Scientist: The target is a tetratricopeptide repeat protein from Clostridioides difficile.

Target sequence: VVYSGKTKKYISESIYQLAITNKLLGNKDEAIKYYKKYINTYTKNDQYYDDSYYELGMLYYDNGDLKNAQQTFYSLRSEVPDSMYNNSKIKEILSEK

Starting binder sequence: SELREEFDEFREEIDEGAEPGDEIAEVARSLFRVALEVARRAGREAEAVRVVRRLRARYRALRAAPPERRRDELEDQEALLEALAEELERRARQ

Backbone model:
């Protein structure tokens, strides 16, 4: 069997989708775990890197954890400056006190 | 092949029922791609066809679930994705 580079792609994709599924289940701690696994294992060259940062930051924010939300969005801005997620909403969150 | 036909039918079913940004559809597509790759590495086409049919049935159940059962169906989908992702990772190391 010829194994393409798709194995890494599909494994990384599944980690992101496990995070999404746990978010949908309301399992916030598990969702955070999988989003962190993604951003700690993969890079900006992987399909869901900036998505994982964004989702993680929003989970923190919606949970009332402003400090971790802001730290996450600062990291997103630093790691992926061209991300479409660096928009007015994130800028508003970063300016909150 | 029968496996490819079953995958194509399932993909079409997901696409027909999905809107842009539909997270449940995206999870189903991911599960679909992982299952296909596991099947290709295992070389067990008939067994893989049965797996795809089960995935299709679970997707339909999730979409049809009333609110009080939706959590249970989504938990089943999560467990299956986790198991298949672990299987793919294990096979990729060999």
């Amino acid at each position: 069997v010829v194994y393409s580079g798709k194995t890494k792609k599909y494994i990384s994709e599944s980690i992101y989708q496990l995070a999404i599924t746990n978010k949908l289940l309301g399992n916030k701690d598990e969702a955070i775990k999988y989003y962190k696994k993604y951003i700690n294992t993969y890079t900006k060259n992987d399909q869901y890197y900036d998505d994982s940062y964004y989702e993680l930051g929003m989970l923190y924010y919606d949970n009332g954890d402003l400090k971790n939300a802001q730290q996450t969005f600062y990291s997103l801005r630093s790691e992926v400056p061209d991300s479409m997620y660096n928009n007015s909403k994130i800028k508003e969150i970063l300016s909150e006190k | 092949s029968e496996l490819r036909e079953e995958f194509d039918e399932f993909r079409e079913e997901i696409d027909e029922g999905a809107e842009p940004g539909d997270e449940i559809a995206e999870v189903a597509r991911s599960l679909f791609r992982v299952a296909l790759e596991v099947a290709r590495r295992a070389g067990r086409e008939a067994e893989a066809v049965r797996v795809v049919r089960r995935l299709r049935a679970r997707y339909r159940a999730l979409r049809a679930a009333p609110p009080e059962r939706r959590r249970d169906e989504l938990e089943d989908q999560e467990a299956l994705l986790e198991a298949l992702a672990e299987e793919l990772e294990r096979r990729a190391r060999q």

All structures and outcomes here are computed predictions, untested by experiment.

In the starting binder, E75 rests against target L25, and L88 against target T7 and I11. Does the E75D+L88I variant lose affinity?

Colleague: Yes, predicted affinity falls sharply, and no reliable bound arrangement emerges. Aspartate is shorter and isoleucine branches nearer the backbone, so either might spoil the fit. The starting binder remains the parent sequence.

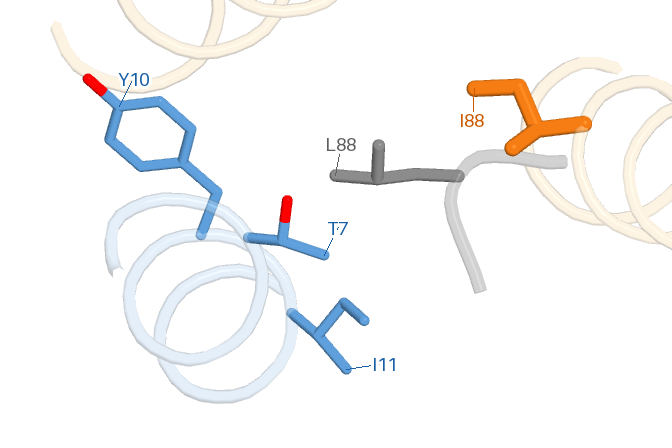
L88I overlaid on the parent's pose near target T7, Y10 and I11, with the old side chain gray, the new one orange and target residues blue. Here and below, any dashes link polar atoms that lie close in one sampled model; the text goes by what most predictions agree on, which may be fewer bonds.

Scientist: Binder E78 touches target L18 and T21 and hydrogen-bonds to N22, while binder E82 also touches L18. With E78D+E82K, would the binder hold on more firmly?

Colleague: No, much less firmly in the prediction, with no dependable placement. Aspartate may not reach N22, and lysine reverses a charge at the interface.

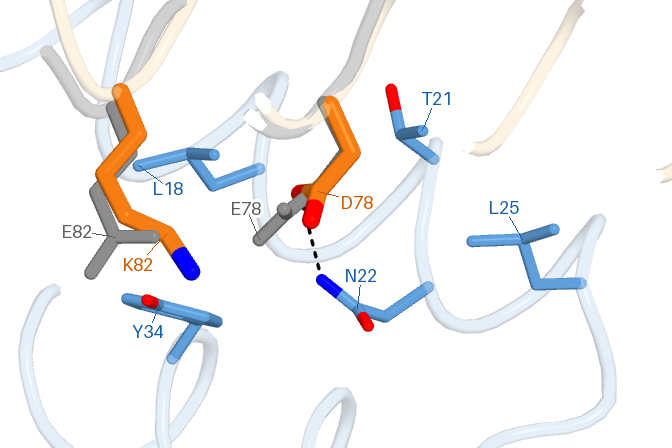
E78D+E82K with target L18, T21 and N22.

Scientist: Neither V49 nor D72 of the binder has steady contact with the target. What is the expected outcome of V49L+D72E?

Colleague: Probably greatly diminished binding, with the complex left uncertain. The contacts don't explain why such conservative edits cost so much.

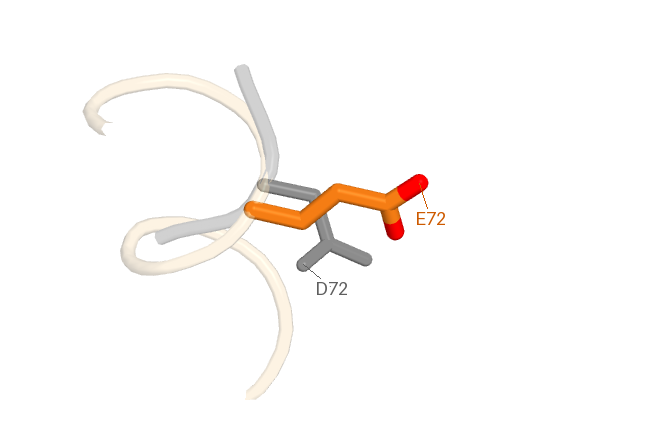
D72E, with no target residue near enough to draw.

Scientist: Binder R71 lies against target L25 and hydrogen-bonds to its backbone and to N27. How does R71E+E78H, which also replaces the partner of target N22, compare with the parent sequence?

Colleague: It is predicted to bind far more weakly and cannot be placed reliably. Glutamate cannot donate arginine's hydrogen bonds, a plausible cost, though histidine may contribute too.

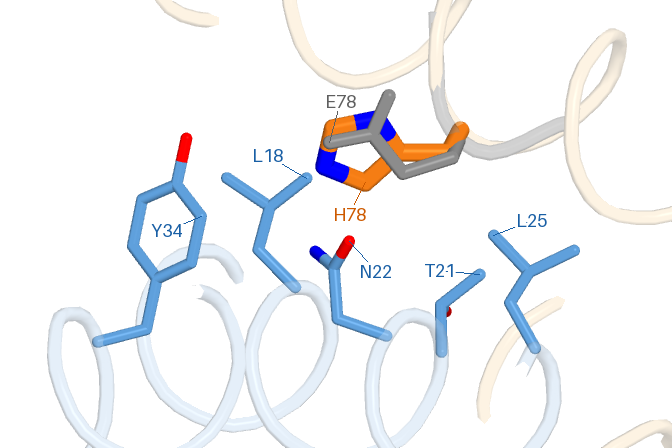
E78H overlaid on the parent's pose near target L18, T21 and N22.

Scientist: Binder S30 sits against target E13 and Q17, and binder E75 against L25. Does S30R+E75Y retain, exceed or fall short of the parent's binding?

Colleague: It falls far short in the model, which finds no convincing complex. Arginine could in principle pair with E13, but both replacements are bulkier and may crowd the interface.

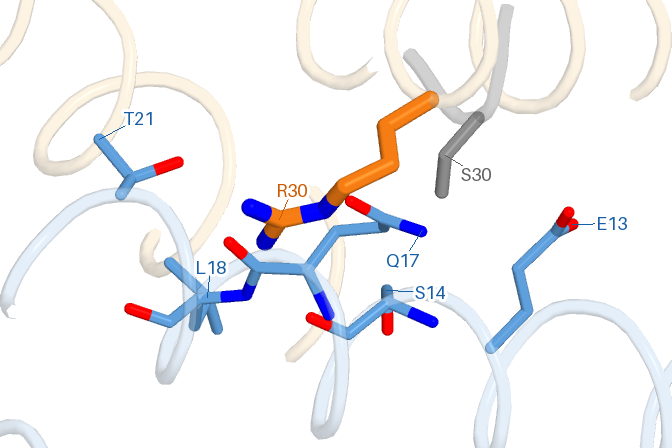
S30R overlaid on the parent's pose near target E13, S14 and Q17.

Scientist: Binder R33 touches target Y10 and forms a salt bridge with E13, while binder A92 only grazes T7. Does R33M+A92L lose affinity?

Colleague: Yes, the predicted loss is large, and the binding mode is unresolved. Uncharged methionine cannot keep the salt bridge, which may matter, although leucine's added bulk is another candidate.

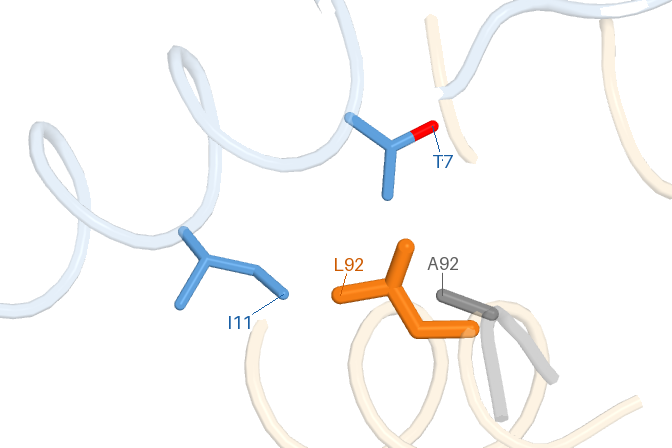
A92L with target T7 and I11.

Scientist: Binder E37 leans on target Y10, and binder E78 on L18 and T21, with its bond to N22. Would E37R+E78T grip more firmly?

Colleague: No, the expected grip is much weaker, with no trustworthy pose. One edit reverses a charge. The other brings in threonine, which has less reach and suits a helix less well.

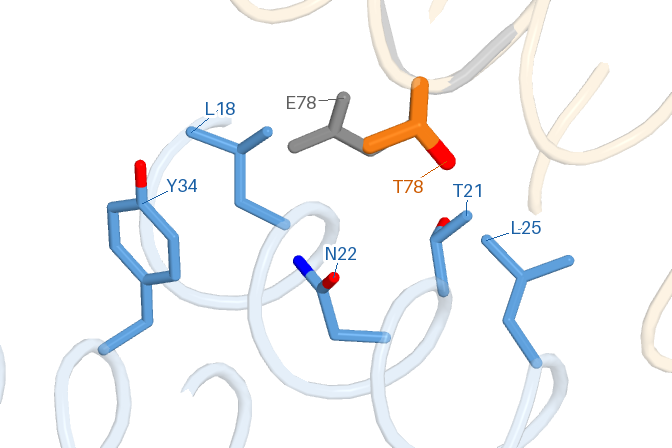
E78T with target L18, T21 and N22.

Scientist: Binder R41 touches and hydrogen-bonds to target T7, and binder E89 contacts I11. What should we expect from R41L+E89W?

Colleague: Probably much poorer binding, and the model cannot settle on a complex. Leucine's side chain cannot hydrogen-bond to T7, and tryptophan may be too large beside I11.

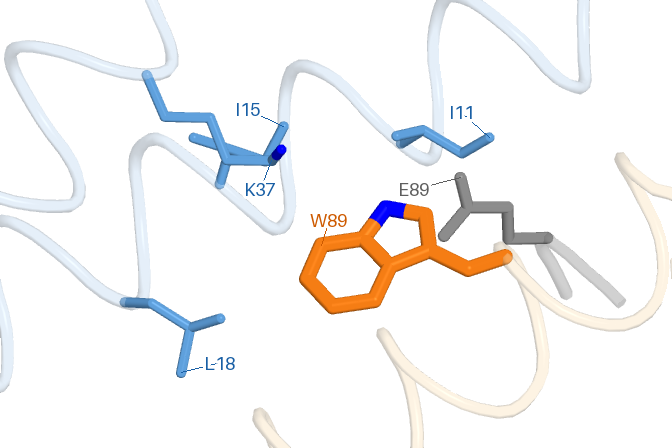
E89W with target I11, I15, L18 and K37.

Scientist: Binder L81 nestles against target S14, Q17 and L18, while binder A85 just brushes S14. How does L81A+A85G compare?

Colleague: Its computed binding is far weaker, without a well-defined placement. Alanine probably leaves a gap against the target helix, and glycine may loosen the binder's own helix.

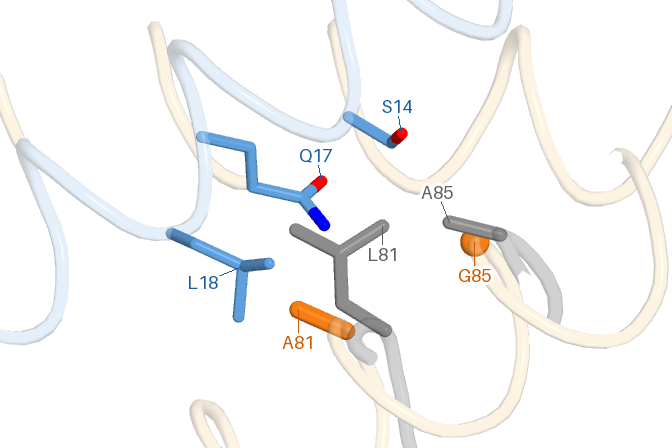
L81A+A85G with target S14, Q17 and L18.

Scientist: D76A+L81F replaces that same leucine, along with binder D76, which has no lasting target contact. Does it retain, exceed or fall short of the parent's binding?

Colleague: It exceeds it in the prediction and becomes the parent sequence. F81 keeps the contacts with target S14, Q17 and L18, and A76 stays clear. Binder V27 now touches target I20, and binder S30 hydrogen-bonds to E13. The ring may fill the space better than leucine, consistent with the alanine result, but D76A could also help by stabilizing the helix.

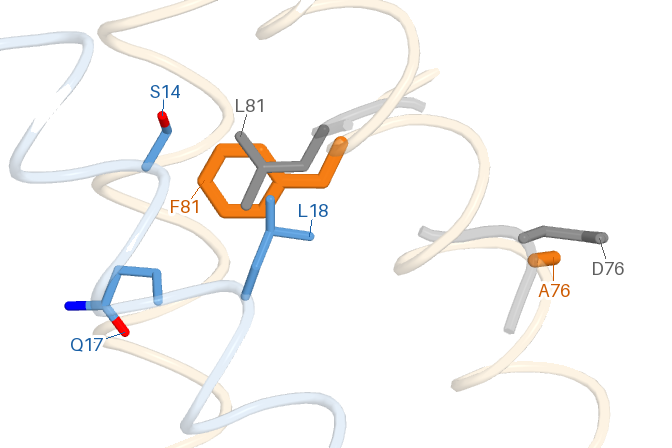
D76A+L81F with target S14, Q17 and L18.

Scientist: In this parent, binder L88 contacts target Y10 and I11, and binder E89 contacts Y3 and I11. Does L88F+E89L lose affinity?

Colleague: Yes, a great deal by prediction, and no credible pose remains. Position 88 may be particular about shape, or 89 may need its charge. Earlier edits at both also came in pairs, so the cause stays open.

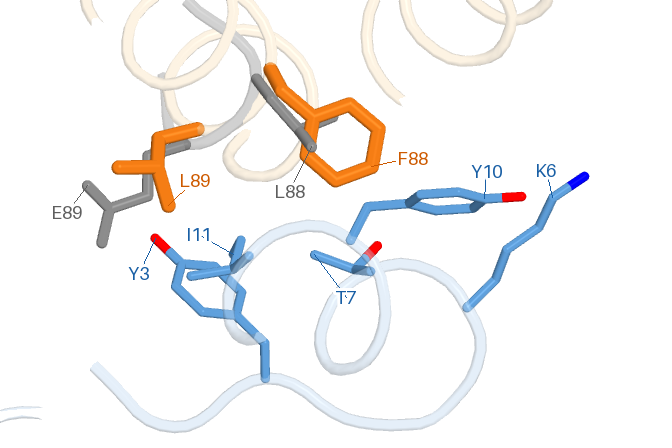
L88F+E89L with target Y3, Y10 and I11.

Scientist: Binder E78 now lies against target L18, T21 and L25, while binder A57 has no steady contact. Would A57R+E78R hold on more firmly?

Colleague: Yes, much more firmly in the model, and this is the new parent sequence. R78 rests on target T21 and L25, and R57 stays out of the interface. Binder L74 gains contact with T21, while the binder's S30 bond to E13, E75 contact with L25 and E89 contact with Y3 disappear. Arginine may suit this spot by laying a long chain across the target while keeping a charged tip exposed. Both edits also make an acidic binder less negative, so neither earns sole credit.

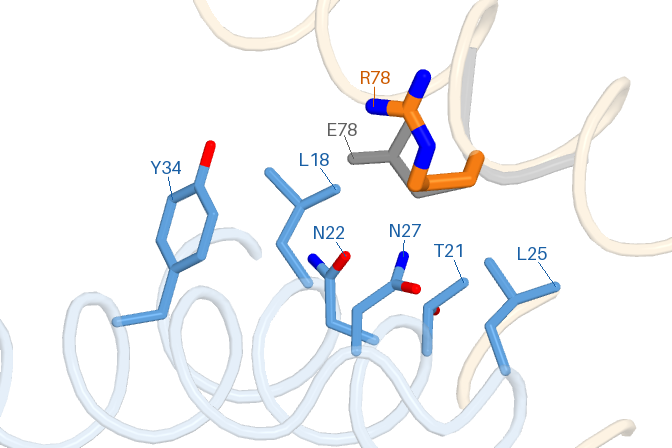
E78R with target T21, N22 and L25.

Scientist: E9 and D15, in the binder's first helix, make no regular contact with the target. What is the expected outcome of E9R+D15E?

Colleague: Probably improved binding, so it takes over as the parent sequence. Neither new residue engages the target, though binder R33 now also packs against target E13. Any benefit is presumably indirect, perhaps through charge or helix stability.

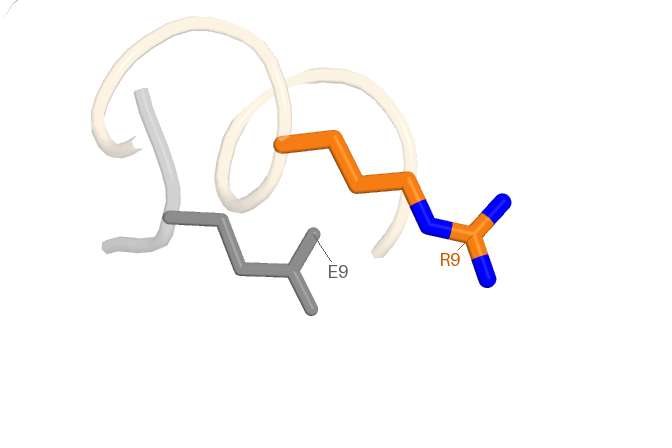
E9R, with no target residue within drawing range.

Scientist: Binder E26 skims target Q17, and binder R78 rests on T21 and L25. How does E26D+R78L compare with the parent sequence?

Colleague: It is predicted to bind far more weakly. D26 still skims Q17, and L78 touches target T21, N22 and L25. Binder R71 gains a hydrogen bond to N27, and binder E75 touches L25 again. Binder E82 is no longer close to the like-charged target E30, but binder E89 loses a salt bridge with target K37. That lost bridge or arginine's missing charge may matter, though the contacts give no clear explanation.

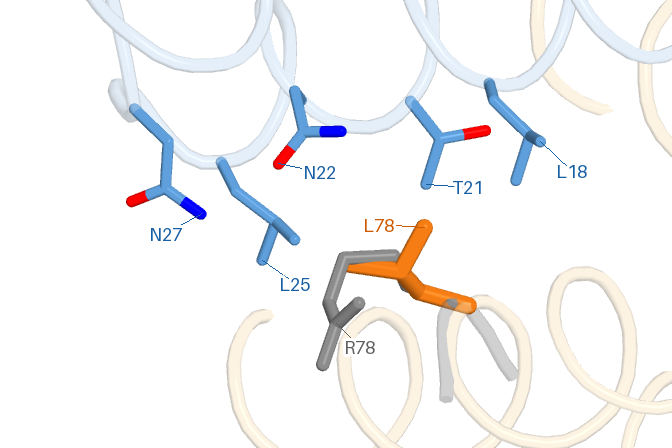
R78L with target T21, N22 and L25.

Scientist: Binder L74 sits against target T21, L24 and L25. Does E26K+L74A, which also alters the residue skimming Q17, retain, exceed or fall short of the parent's binding?

Colleague: It falls far short computationally, with no reliable docking. Alanine probably leaves that hydrophobic patch poorly covered, though the charge reversal at 26 could add to the loss.

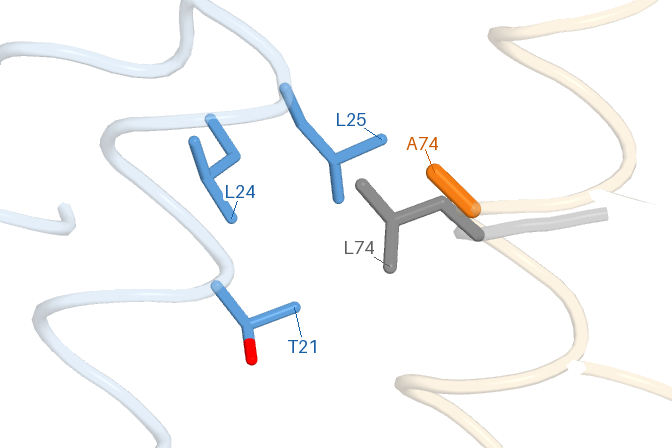
L74A with target T21, L24 and L25.

Scientist: Near the binder's end, A92 contacts target Y3, and R93 lightly touches it. Does A92Y+R93V lose affinity?

Colleague: Yes, predicted affinity drops, though less steeply than in the other losses. Y92 only grazes target T7 and V93 has no steady contact, while binder V27 picks up I20. Both positions lose Y3, perhaps because a small residue fits better at 92. That would agree with the earlier leucine result.

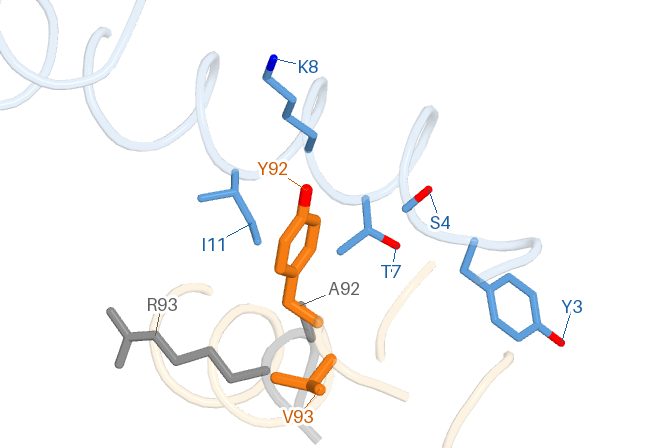
A92Y+R93V with target Y3, S4 and T7.

Scientist: Binder R71 still lies on target L25 and hydrogen-bonds to its backbone, and binder R93 brushes Y3. Would R71L+R93Q hold on more firmly?

Colleague: No, far less firmly as modelled, with the placement uncertain. Leucine might pack against L25, but like glutamate it cannot supply the backbone bond. R93Q also removes a positive charge.

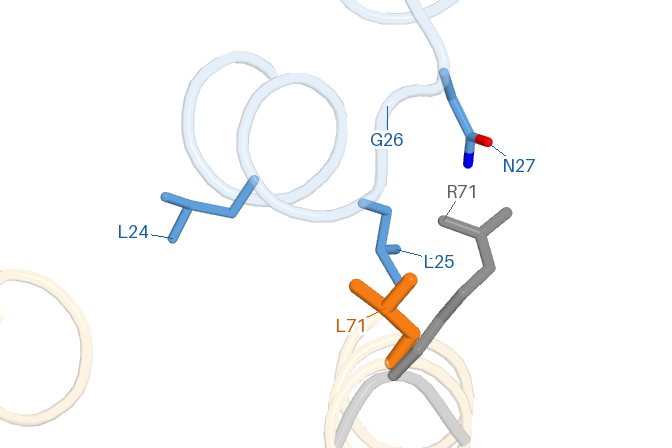
R71L overlaid on the parent's pose near target L24, L25 and N27.

Scientist: R71L+R78Q replaces both binder arginines that touch target L25, including the one on T21. What is the expected outcome?

Colleague: Probably greatly diminished binding, again without a dependable complex. Every design that replaces R71 fares badly, which suggests that its bond matters, but each carries another edit. Here glutamine also gives up the length and charge of R78.

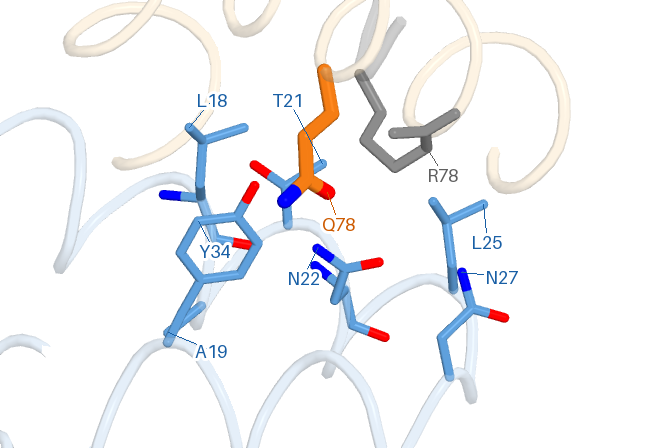
R78Q overlaid on the parent's pose near target T21, N22 and L25.

Scientist: Which design is best overall?

Colleague: The one carrying E9R+D15E+A57R+D76A+E78R+L81F. Its predicted binding is far better than the starting binder's, and its interface is modelled with confidence.

Final sequence: SELREEFDRFREEIEEGAEPGDEIAEVARSLFRVALEVARRAGREAEAVRVVRRLRRRYRALRAAPPERRRDELEAQRALFEALAEELERRARQ

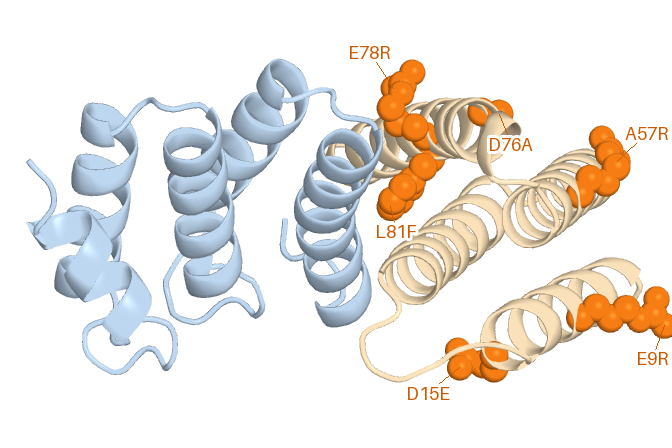
The final complex, with the target pale blue, the binder pale orange and side chains that differ from the start as orange spheres.

Scientist: What does this target want from a binder?

Colleague: The predictions favor two helices combining a hydrophobic middle with polar edges. On the binder's fourth helix, that means leucine at 74 against target T21, L24 and L25, phenylalanine at 81 against S14, Q17 and L18, and leucine at 88 against I11. Arginines suit 71, bonding to the L25 backbone, and 78, lying across T21 and L25. Binder E82 bonds to target Y34, binder E89 pairs with K37, and a small residue at 92 meets Y3.

On the second helix, binder E23 pairs with target K23 and touches I20 and L24. A small S30 fits against E13 and Q17, R33 pairs with E13 beside Y10, and E37 and R41 hydrogen-bond to T7.

The predictions argue against shrinking 74 or 81, enlarging 30, 88 or 92, and trading the charged contacts for hydrophobic ones. Each improvement also makes the binder less negative, though that alone doesn't ensure a gain. Because every design changes two residues, these preferences remain inferences.